Our target is a DUF2188 domain-containing protein from Bacteroidota, or possibly just one domain of it. The site we care about is one face of a helix, together with the loop at the very end of the chain. The binder is a nanobody of 117 residues.

Here is the target: MGRPSTKPKDLRDGFYIEVRNKNQRTAIKIRRDTKEQLILAIEEYRKNKEVTVLGESKKGKMIEIPGVS

And here is the starting nanobody: QWQLVESGGGLVQAGGSLRLSCTASGFTISKQPIGWYRQTAGNEREWVAFILSDGFIAYADSVKGRFTISRDNAKNTVYLQMNSLKPEDTAVYYCAAYIRNRNGPSWGQGTPVTVSS

Modelled complex:
Amino acid sequence: MGRPSTKPKDLRDGFYIEVRNKNQRTAIKIRRDTKEQLILAIEEYRKNKEVTVLGESKKGKMIEIPGVS
Amino acid sequence: QWQLVESGGGLVQAGGSLRLSCTASGFTISKQPIGWYRQTAGNEREWVAFILSDGFIAYADSVKGRFTISRDNAKNTVYLQMNSLKPEDTAVYYCAAYIRNRNGPSWGQGTPVTVSS
Repeated sequence: MGRPSTKPKDLRDGFYIEVRNKNQRTAIKIRRDTKEQLILAIEEYRKNKEVTVLGESKKGKMIEIPGVS
Repeated sequence: QWQLVESGGGLVQAGGSLRLSCTASGFTISKQPIGWYRQTAGNEREWVAFILSDGFIAYADSVKGRFTISRDNAKNTVYLQMNSLKPEDTAVYYCAAYIRNRNGPSWGQGTPVTVSS
């Protein structure tokens, strides 16, 4: 008997980047509701931080964001 | 003091192409995040494409593979090449500049695009 399928709860749906100060080992995860908002966040954080695009969390899965690399 | 002017809109058959232009005056378009948006009556403005200050480019899912954004710094102009147009692309197209020290985008007046079936 298989277990009922449920949506994962550990990642909210949304668009994610990591940002890191140049002098620090750790990064902070930043979430935005839309791809547009994430792109604007990339522009703002890149002014003085390292930015890595993580992807889109969708129904508990992190997937590649189309049209963003 | 500053101004964005869109041009190149018009009526085109489905499957056709148009190139939109967004020319800035009063500021330098290079090193500014520039976006294209579109709006139909009764709906919120929809993001289409960005070109960021460092040249990073992104597209909305609905236009990826059909639309290309580019920037010509010598002409102080950003372009949106629209290929394989569909009736769903019918809208007024706006360019937006995210100018330093301003909250939110600064908009042009828009250029209407109609794609007939």

Numbering runs sequentially along each chain, with no antibody scheme. Every structure and outcome we discuss is a computed prediction, untested by experiment.

On the target helix, I39, L40 and I42 form a hydrophobic patch, with K35 and E36 toward one end and E43, R46 and K47 toward the other. The loop contributes P66, G67, V68 and S69. The starting nanobody meets this surface mostly with CDR2 and nearby framework. A script chooses the edits, and we compare each step with the parent sequence, meaning the best design so far.

We begin in the nanobody's CDR2 with L52->R, and computed binding goes down sharply. The leucine rests against the target's I39, I42 and E43, whereas with arginine the nanobody cannot be placed reliably. That leaves no new contacts to inspect, but a long, charged side chain is plausibly a poor partner for two isoleucines.

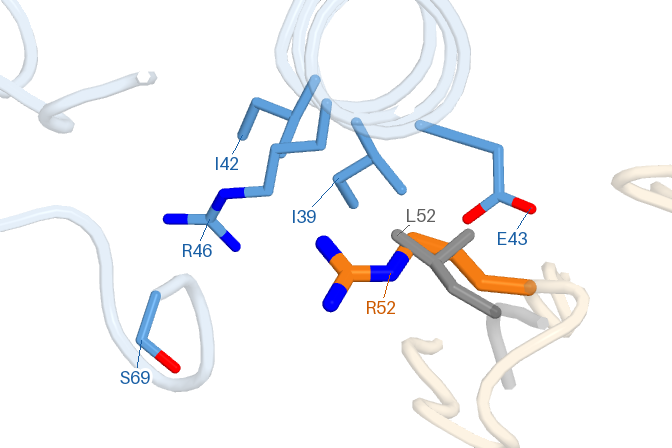
L52->R near target I39, I42, E43 and R46, with the old side chain in gray, the new one in orange and target residues in blue. Throughout, dashed lines are the polar contacts of just the one model drawn; only those that persist from model to model count as bonds in the text.

Next comes L52->K + Y59->E, both in CDR2, a pair predicted to destabilize the complex severely. In the parent sequence, L52 covers the hydrophobic patch and the backbone of Y59 hydrogen-bonds to target K35. The variant has no trustworthy bound arrangement. Charge at position 52 is again a suspect, though this step cannot separate the two edits.

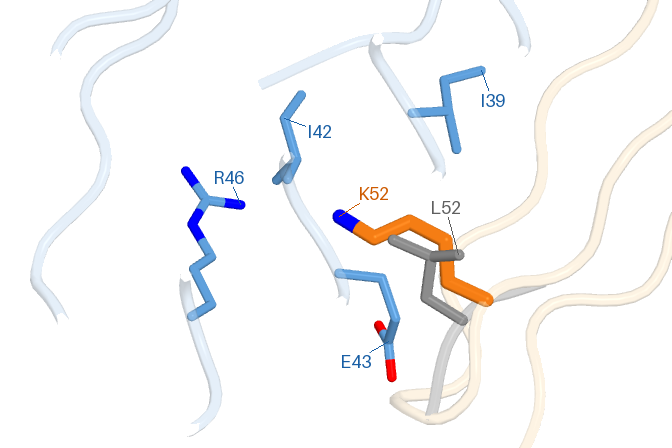
L52->K beside target I39, I42, E43 and R46.

Now take F56->L + R100->S, in CDR2 and CDR3 respectively. This design is expected to be a stronger binder. F56 lies against target R46, V68 and S69, and the smaller leucine keeps only V68. R100 sits near target K47, positive beside positive, while serine makes no lasting contact. Elsewhere, binder S53 loses its backbone hydrogen bond to E43, and binder D61 leaves P66. An easier fit at 56 or less repulsion at 100 might outweigh those losses. Both edits enter the parent sequence.

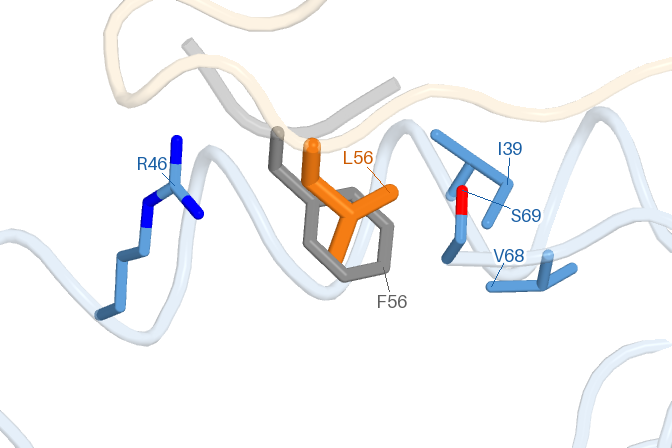
F56->L among target I39, R46, V68 and S69.

With I29->V + I57->R, computed binding goes up, and we carry both forward. Position 29, in CDR1, has no regular contact with the target before or after. Position 57, in CDR2, keeps a backbone-to-backbone hydrogen bond with target S69, which either residue can supply. The gains appear elsewhere: binder P33 meets L40, L52 settles against I42, and S53 recovers its backbone bond to E43. Perhaps the loops shift a little, but the edited residues' own contacts don't explain the result.

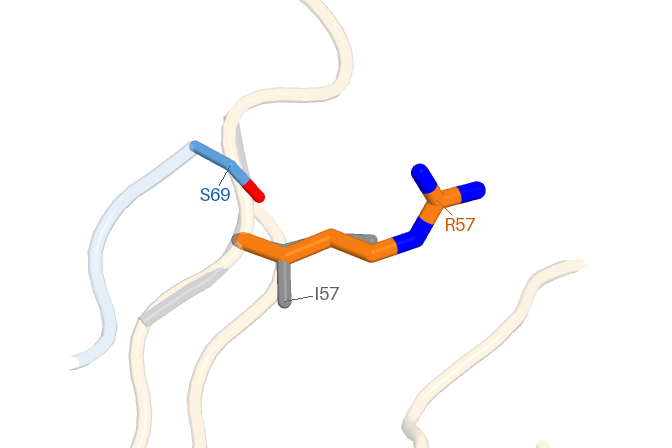
I57->R next to target S69.

The following step, P33->A in CDR1, is predicted to stabilize the complex. Proline leans on target L40 and E43. Alanine gives up L40, stays against E43 and adds a backbone hydrogen bond to it, while binder L56 now reaches I39. Remember that proline has no amide hydrogen. Replacing it frees a backbone donor right beside a glutamate, which is the likely source of the gain. A33 joins the parent sequence.

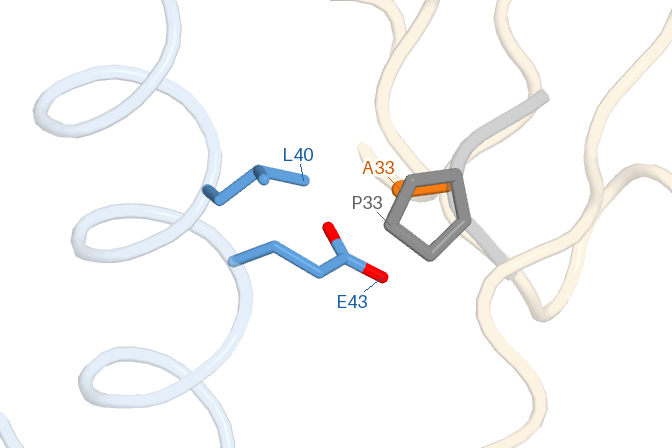
P33->A with target L40 and E43.

Over in CDR3, Y98->L is predicted to be very harmful. Both side chains touch target L40, so locally little seems to change. Farther off, however, binder S53 loses its backbone bond to E43 and L56 comes away from I39. One reading is that a broad aromatic ring props the nanobody at an angle that suits CDR2, and a shorter, branched leucine cannot.

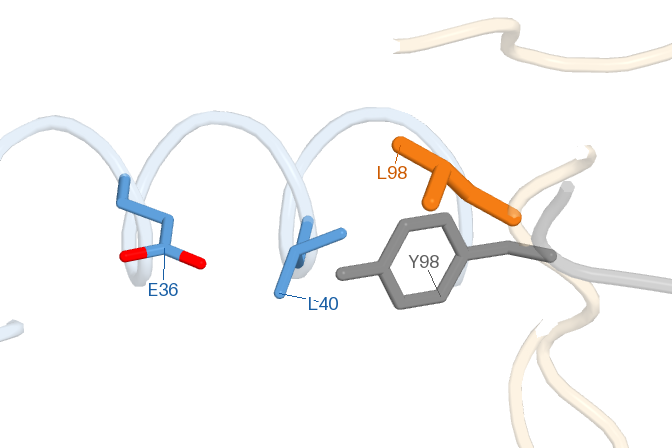
Y98->L with target E36 and L40.

What about K31->R, in CDR1? Computed binding stays about where it is. Lysine only grazes target E43, and arginine does likewise. Trading one positive side chain for another at the fringe of the interface appears to matter little, and the parent sequence keeps K31.

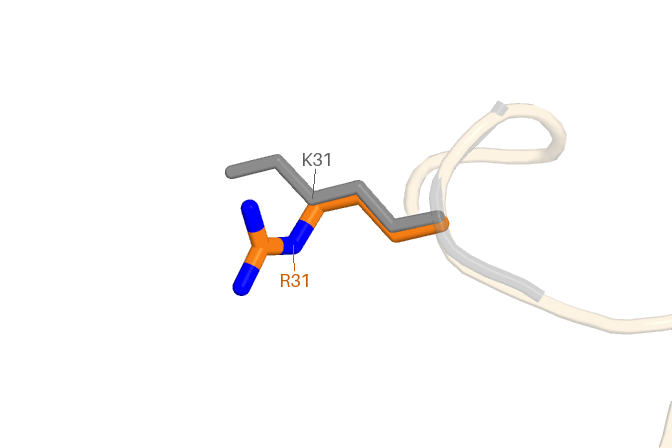
K31->R, with no target residue near enough to be shown.

Then we have L52->K by itself, which is expected to make a much weaker binder. Leucine's fit against target I39, I42 and E43 gives way to a complex too uncertain to interpret. This time the edit is isolated, so lysine alone is enough to do the damage. Presumably its charged tip would have to shed water to sit on the patch, and the nearby E43 does not repay that cost.

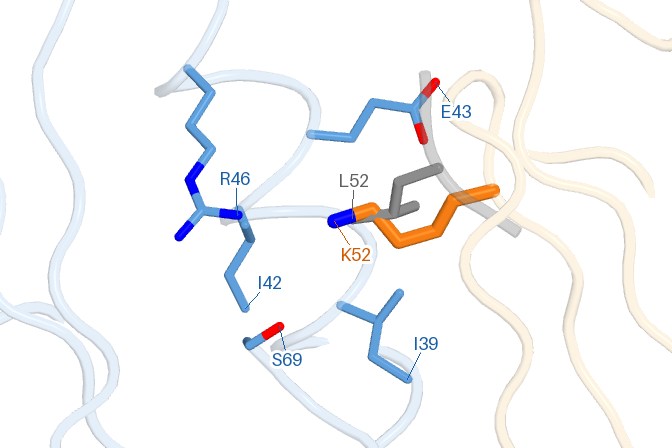
L52->K amid target I39, I42, E43, R46 and S69.

Staying in CDR2, F50->V + L56->D sends computed binding far down. F50 spreads across target E36, I39 and L40, and L56 bridges I39 on the helix and V68 on the loop. After the edits, no dependable binding geometry emerges. Valine offers much less surface than a ring, and aspartate brings charge to nonpolar neighbours, so either or both could be responsible.

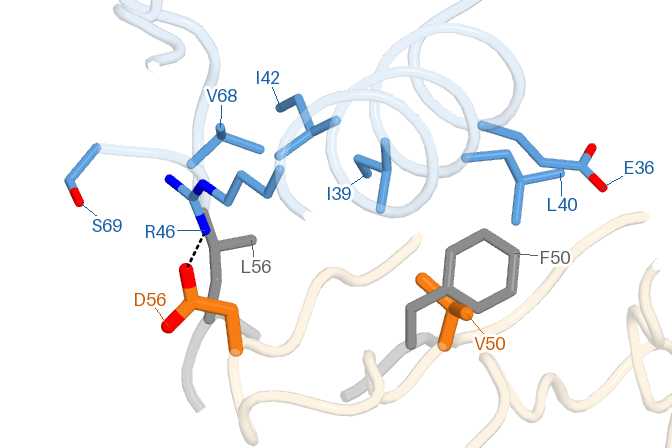
F50->V + L56->D facing target residues including E36, I39, L40 and V68.

The pair L52->K + Y59->Q is predicted to destabilize the complex greatly. In the current parent sequence, L52 sits on the isoleucine patch, and the backbone of Y59 hydrogen-bonds to target K35 and G67. The variant finds no convincing position on the target. Since lysine at 52 does that unaided, we learn little about glutamine at 59.

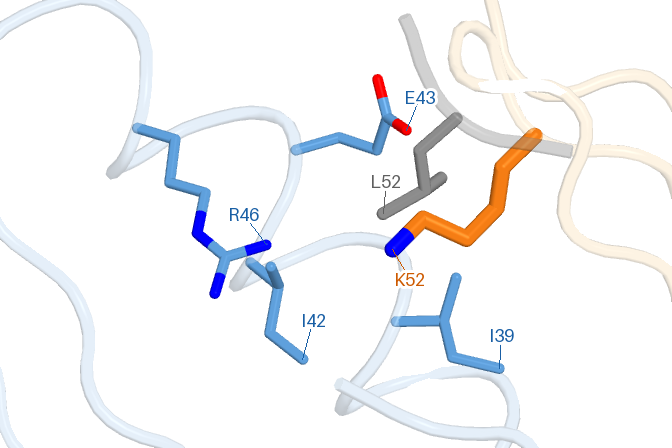
L52->K near target I39, I42, E43 and R46.

Consider L56->F + S100->P, in CDR2 and CDR3. The result is expected to be a far weaker binder. At 56, the ring keeps target V68 but exchanges I39 for I42. At 100, serine's faint brush with target K47 disappears. Proline may force CDR3 into an awkward shape, or phenylalanine may fit less well between helix and loop. These modest contact changes don't account for so large a drop.

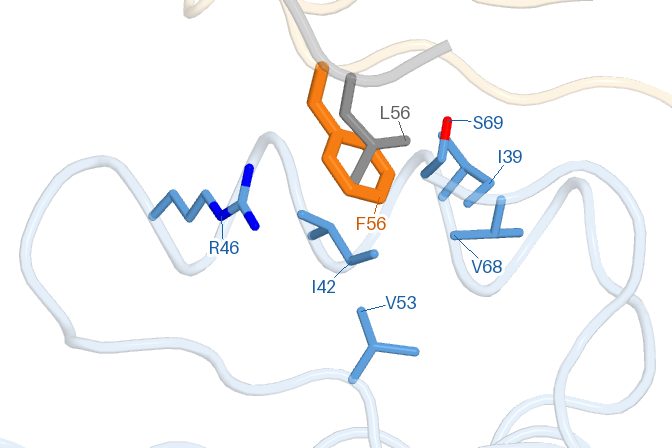
L56->F surrounded by target I39, I42, R46, V68 and S69.

Combine that CDR2 edit with one in CDR1, Q32->H + L56->F, and computed binding goes down. Position 32 merely skims target E43, as glutamine or as histidine. F56 now lies on V68 and S69, again without the I39 contact that leucine makes. Both steps that restore phenylalanine share that loss, which points toward leucine as the better fit, although each includes a second edit.

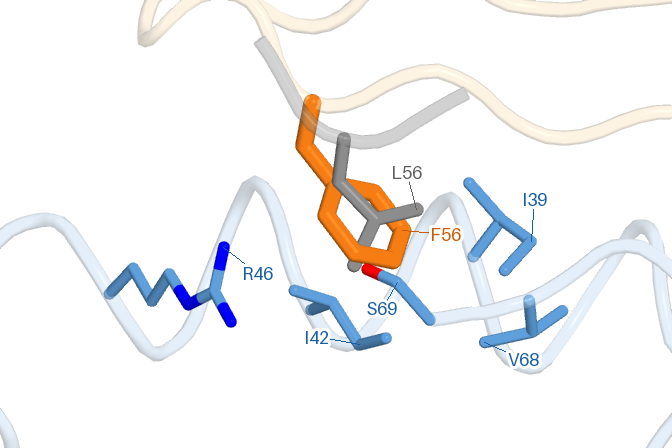
L56->F alongside target I39, I42, R46, V68 and S69.

Our next step, A33->K + S100->D, edits CDR1 and CDR3 and is predicted to be strongly harmful. Lysine still touches target E43, but alanine's backbone hydrogen bond is gone and no salt bridge replaces it. Nor does the aspartate pair with target K47. Binder Y59 gains packing against G67, while Y37 loses its packing on E36, L52 leaves I42, and S53 loses its backbone bond to E43. A bulky residue at 33 may be nudging the interface out of register. Notice that putting opposite charges near each other does not guarantee that they pair.

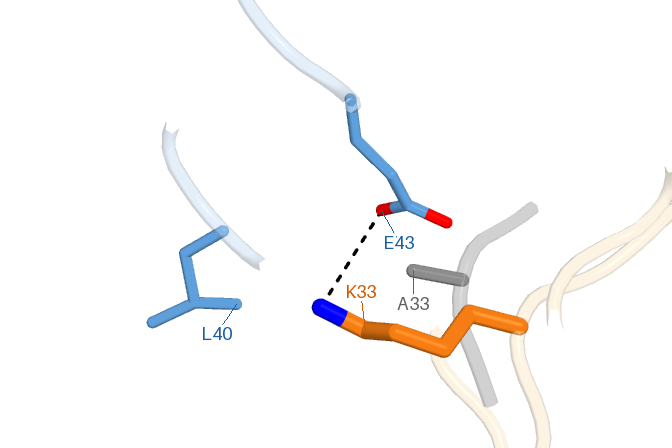
A33->K with target L40 and E43.

For L52->N + S100->D, computed binding falls steeply. Asparagine is about the size of leucine, but polar. It touches and hydrogen-bonds to target E43 while abandoning I39 and I42. Binder S53 gains a hydrogen bond to R46, A33 loses its backbone bond to E43, and D100 again finds no stable partner. The new polar contacts seem a poor exchange for covering the hydrophobic patch, though the aspartate may share the blame.

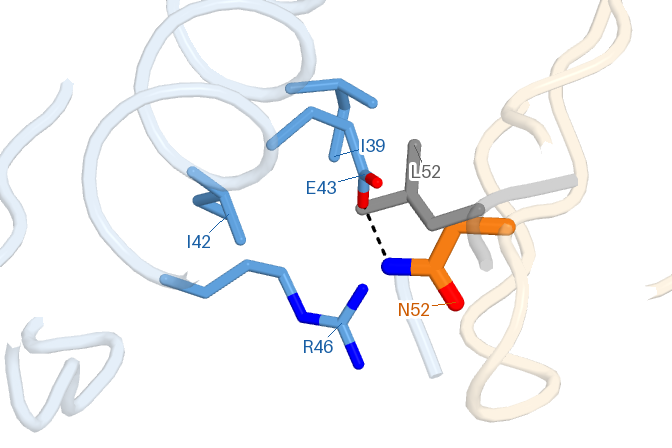
L52->N beside target I39, I42, E43 and R46.

Within CDR2 again, F50->Y + Y59->H is predicted to destabilize the complex. Tyrosine at 50 holds on to target I39 and L40 but loses phenylalanine's contact with E36. Histidine at 59 preserves the backbone bonds to K35 and G67, and binder L56 slides from I39 to S69. The added hydroxyl at 50 may disturb a snug fit, but we cannot rule out an effect of the histidine.

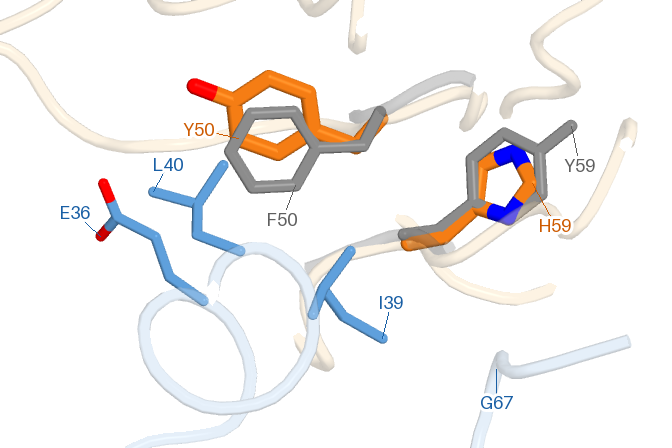
F50->Y + Y59->H with target E36, I39, L40 and G67.

Back in CDR3, Y98->F is predicted to be harmless, with no clear benefit either. Phenylalanine rests on target L40 just as tyrosine does. Set beside the leucine result, this suggests that the ring matters and the hydroxyl is dispensable. The parent sequence retains Y98.

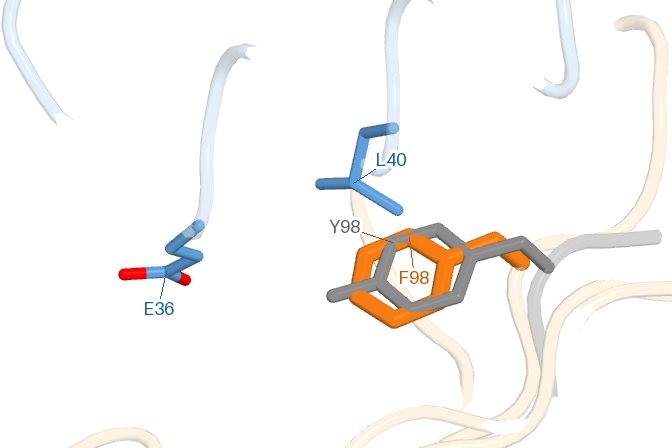
Y98->F with target E36 and L40.

In the same loop, S100->R leaves computed binding essentially unchanged, so serine stays. Either residue makes only glancing contact with target K47. This edit undoes half of F56->L + R100->S at no evident cost, which hints that leucine supplied that earlier gain, although the surrounding sequence has changed since then.

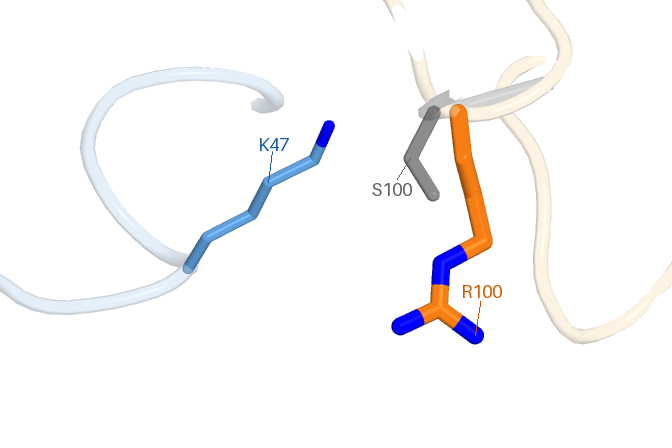
S100->R near target K47.

The best design overall therefore carries I29->V + P33->A + F56->L + I57->R + R100->S. It is expected to be a far stronger binder than the starting nanobody, and its interface is predicted with confidence.

Here is its sequence: QWQLVESGGGLVQAGGSLRLSCTASGFTVSKQAIGWYRQTAGNEREWVAFILSDGLRAYADSVKGRFTISRDNAKNTVYLQMNSLKPEDTAVYYCAAYISNRNGPSWGQGTPVTVSS

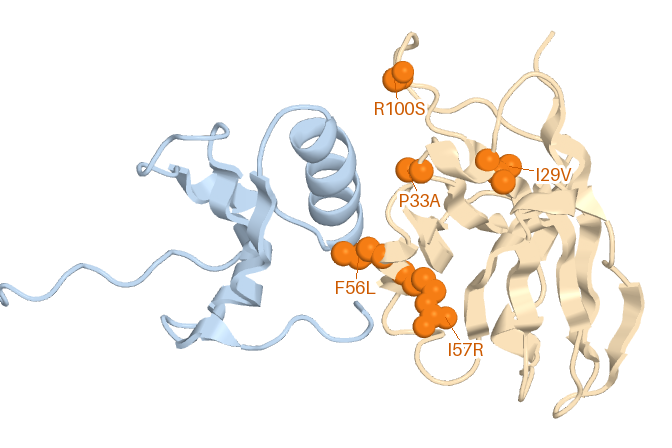
The whole final complex, with the target in pale blue, the binder in pale orange and side chains that differ from the start as orange spheres.

So what does this target want from a binder? Above all, the predictions favor nonpolar cover for its I39, L40 and I42. On the nanobody, that means leucine at 52 and an aromatic ring at 98, both supported by single edits. Phenylalanine at 50 and leucine at 56 are also preferred, on the less direct evidence of paired edits, and A58 adds to the cover on I39.

Around that core, the favored design has a small residue with a free backbone amide at 33, which joins S53 in hydrogen-bonding to target E43. The backbones of binder R57 and Y59 hold the target's terminal loop, with K64 alongside. Binder D54 and D61 form salt bridges with target R46 and K35, while binder Y37 and W47 meet E36, though no step tests those four residues. Positions 31 and 100 tolerate arginine without gaining from it.

The predictions argue most clearly against positive charge at 52, leucine in place of the ring at 98, and proline at 33. More tentatively, they discourage asparagine at 52, lysine at 33, valine or tyrosine at 50, a ring or an acid at 56, and proline or aspartate at 100. What they favor is a closely fitted hydrophobic centre, with hydrogen bonds and charges kept to its rim.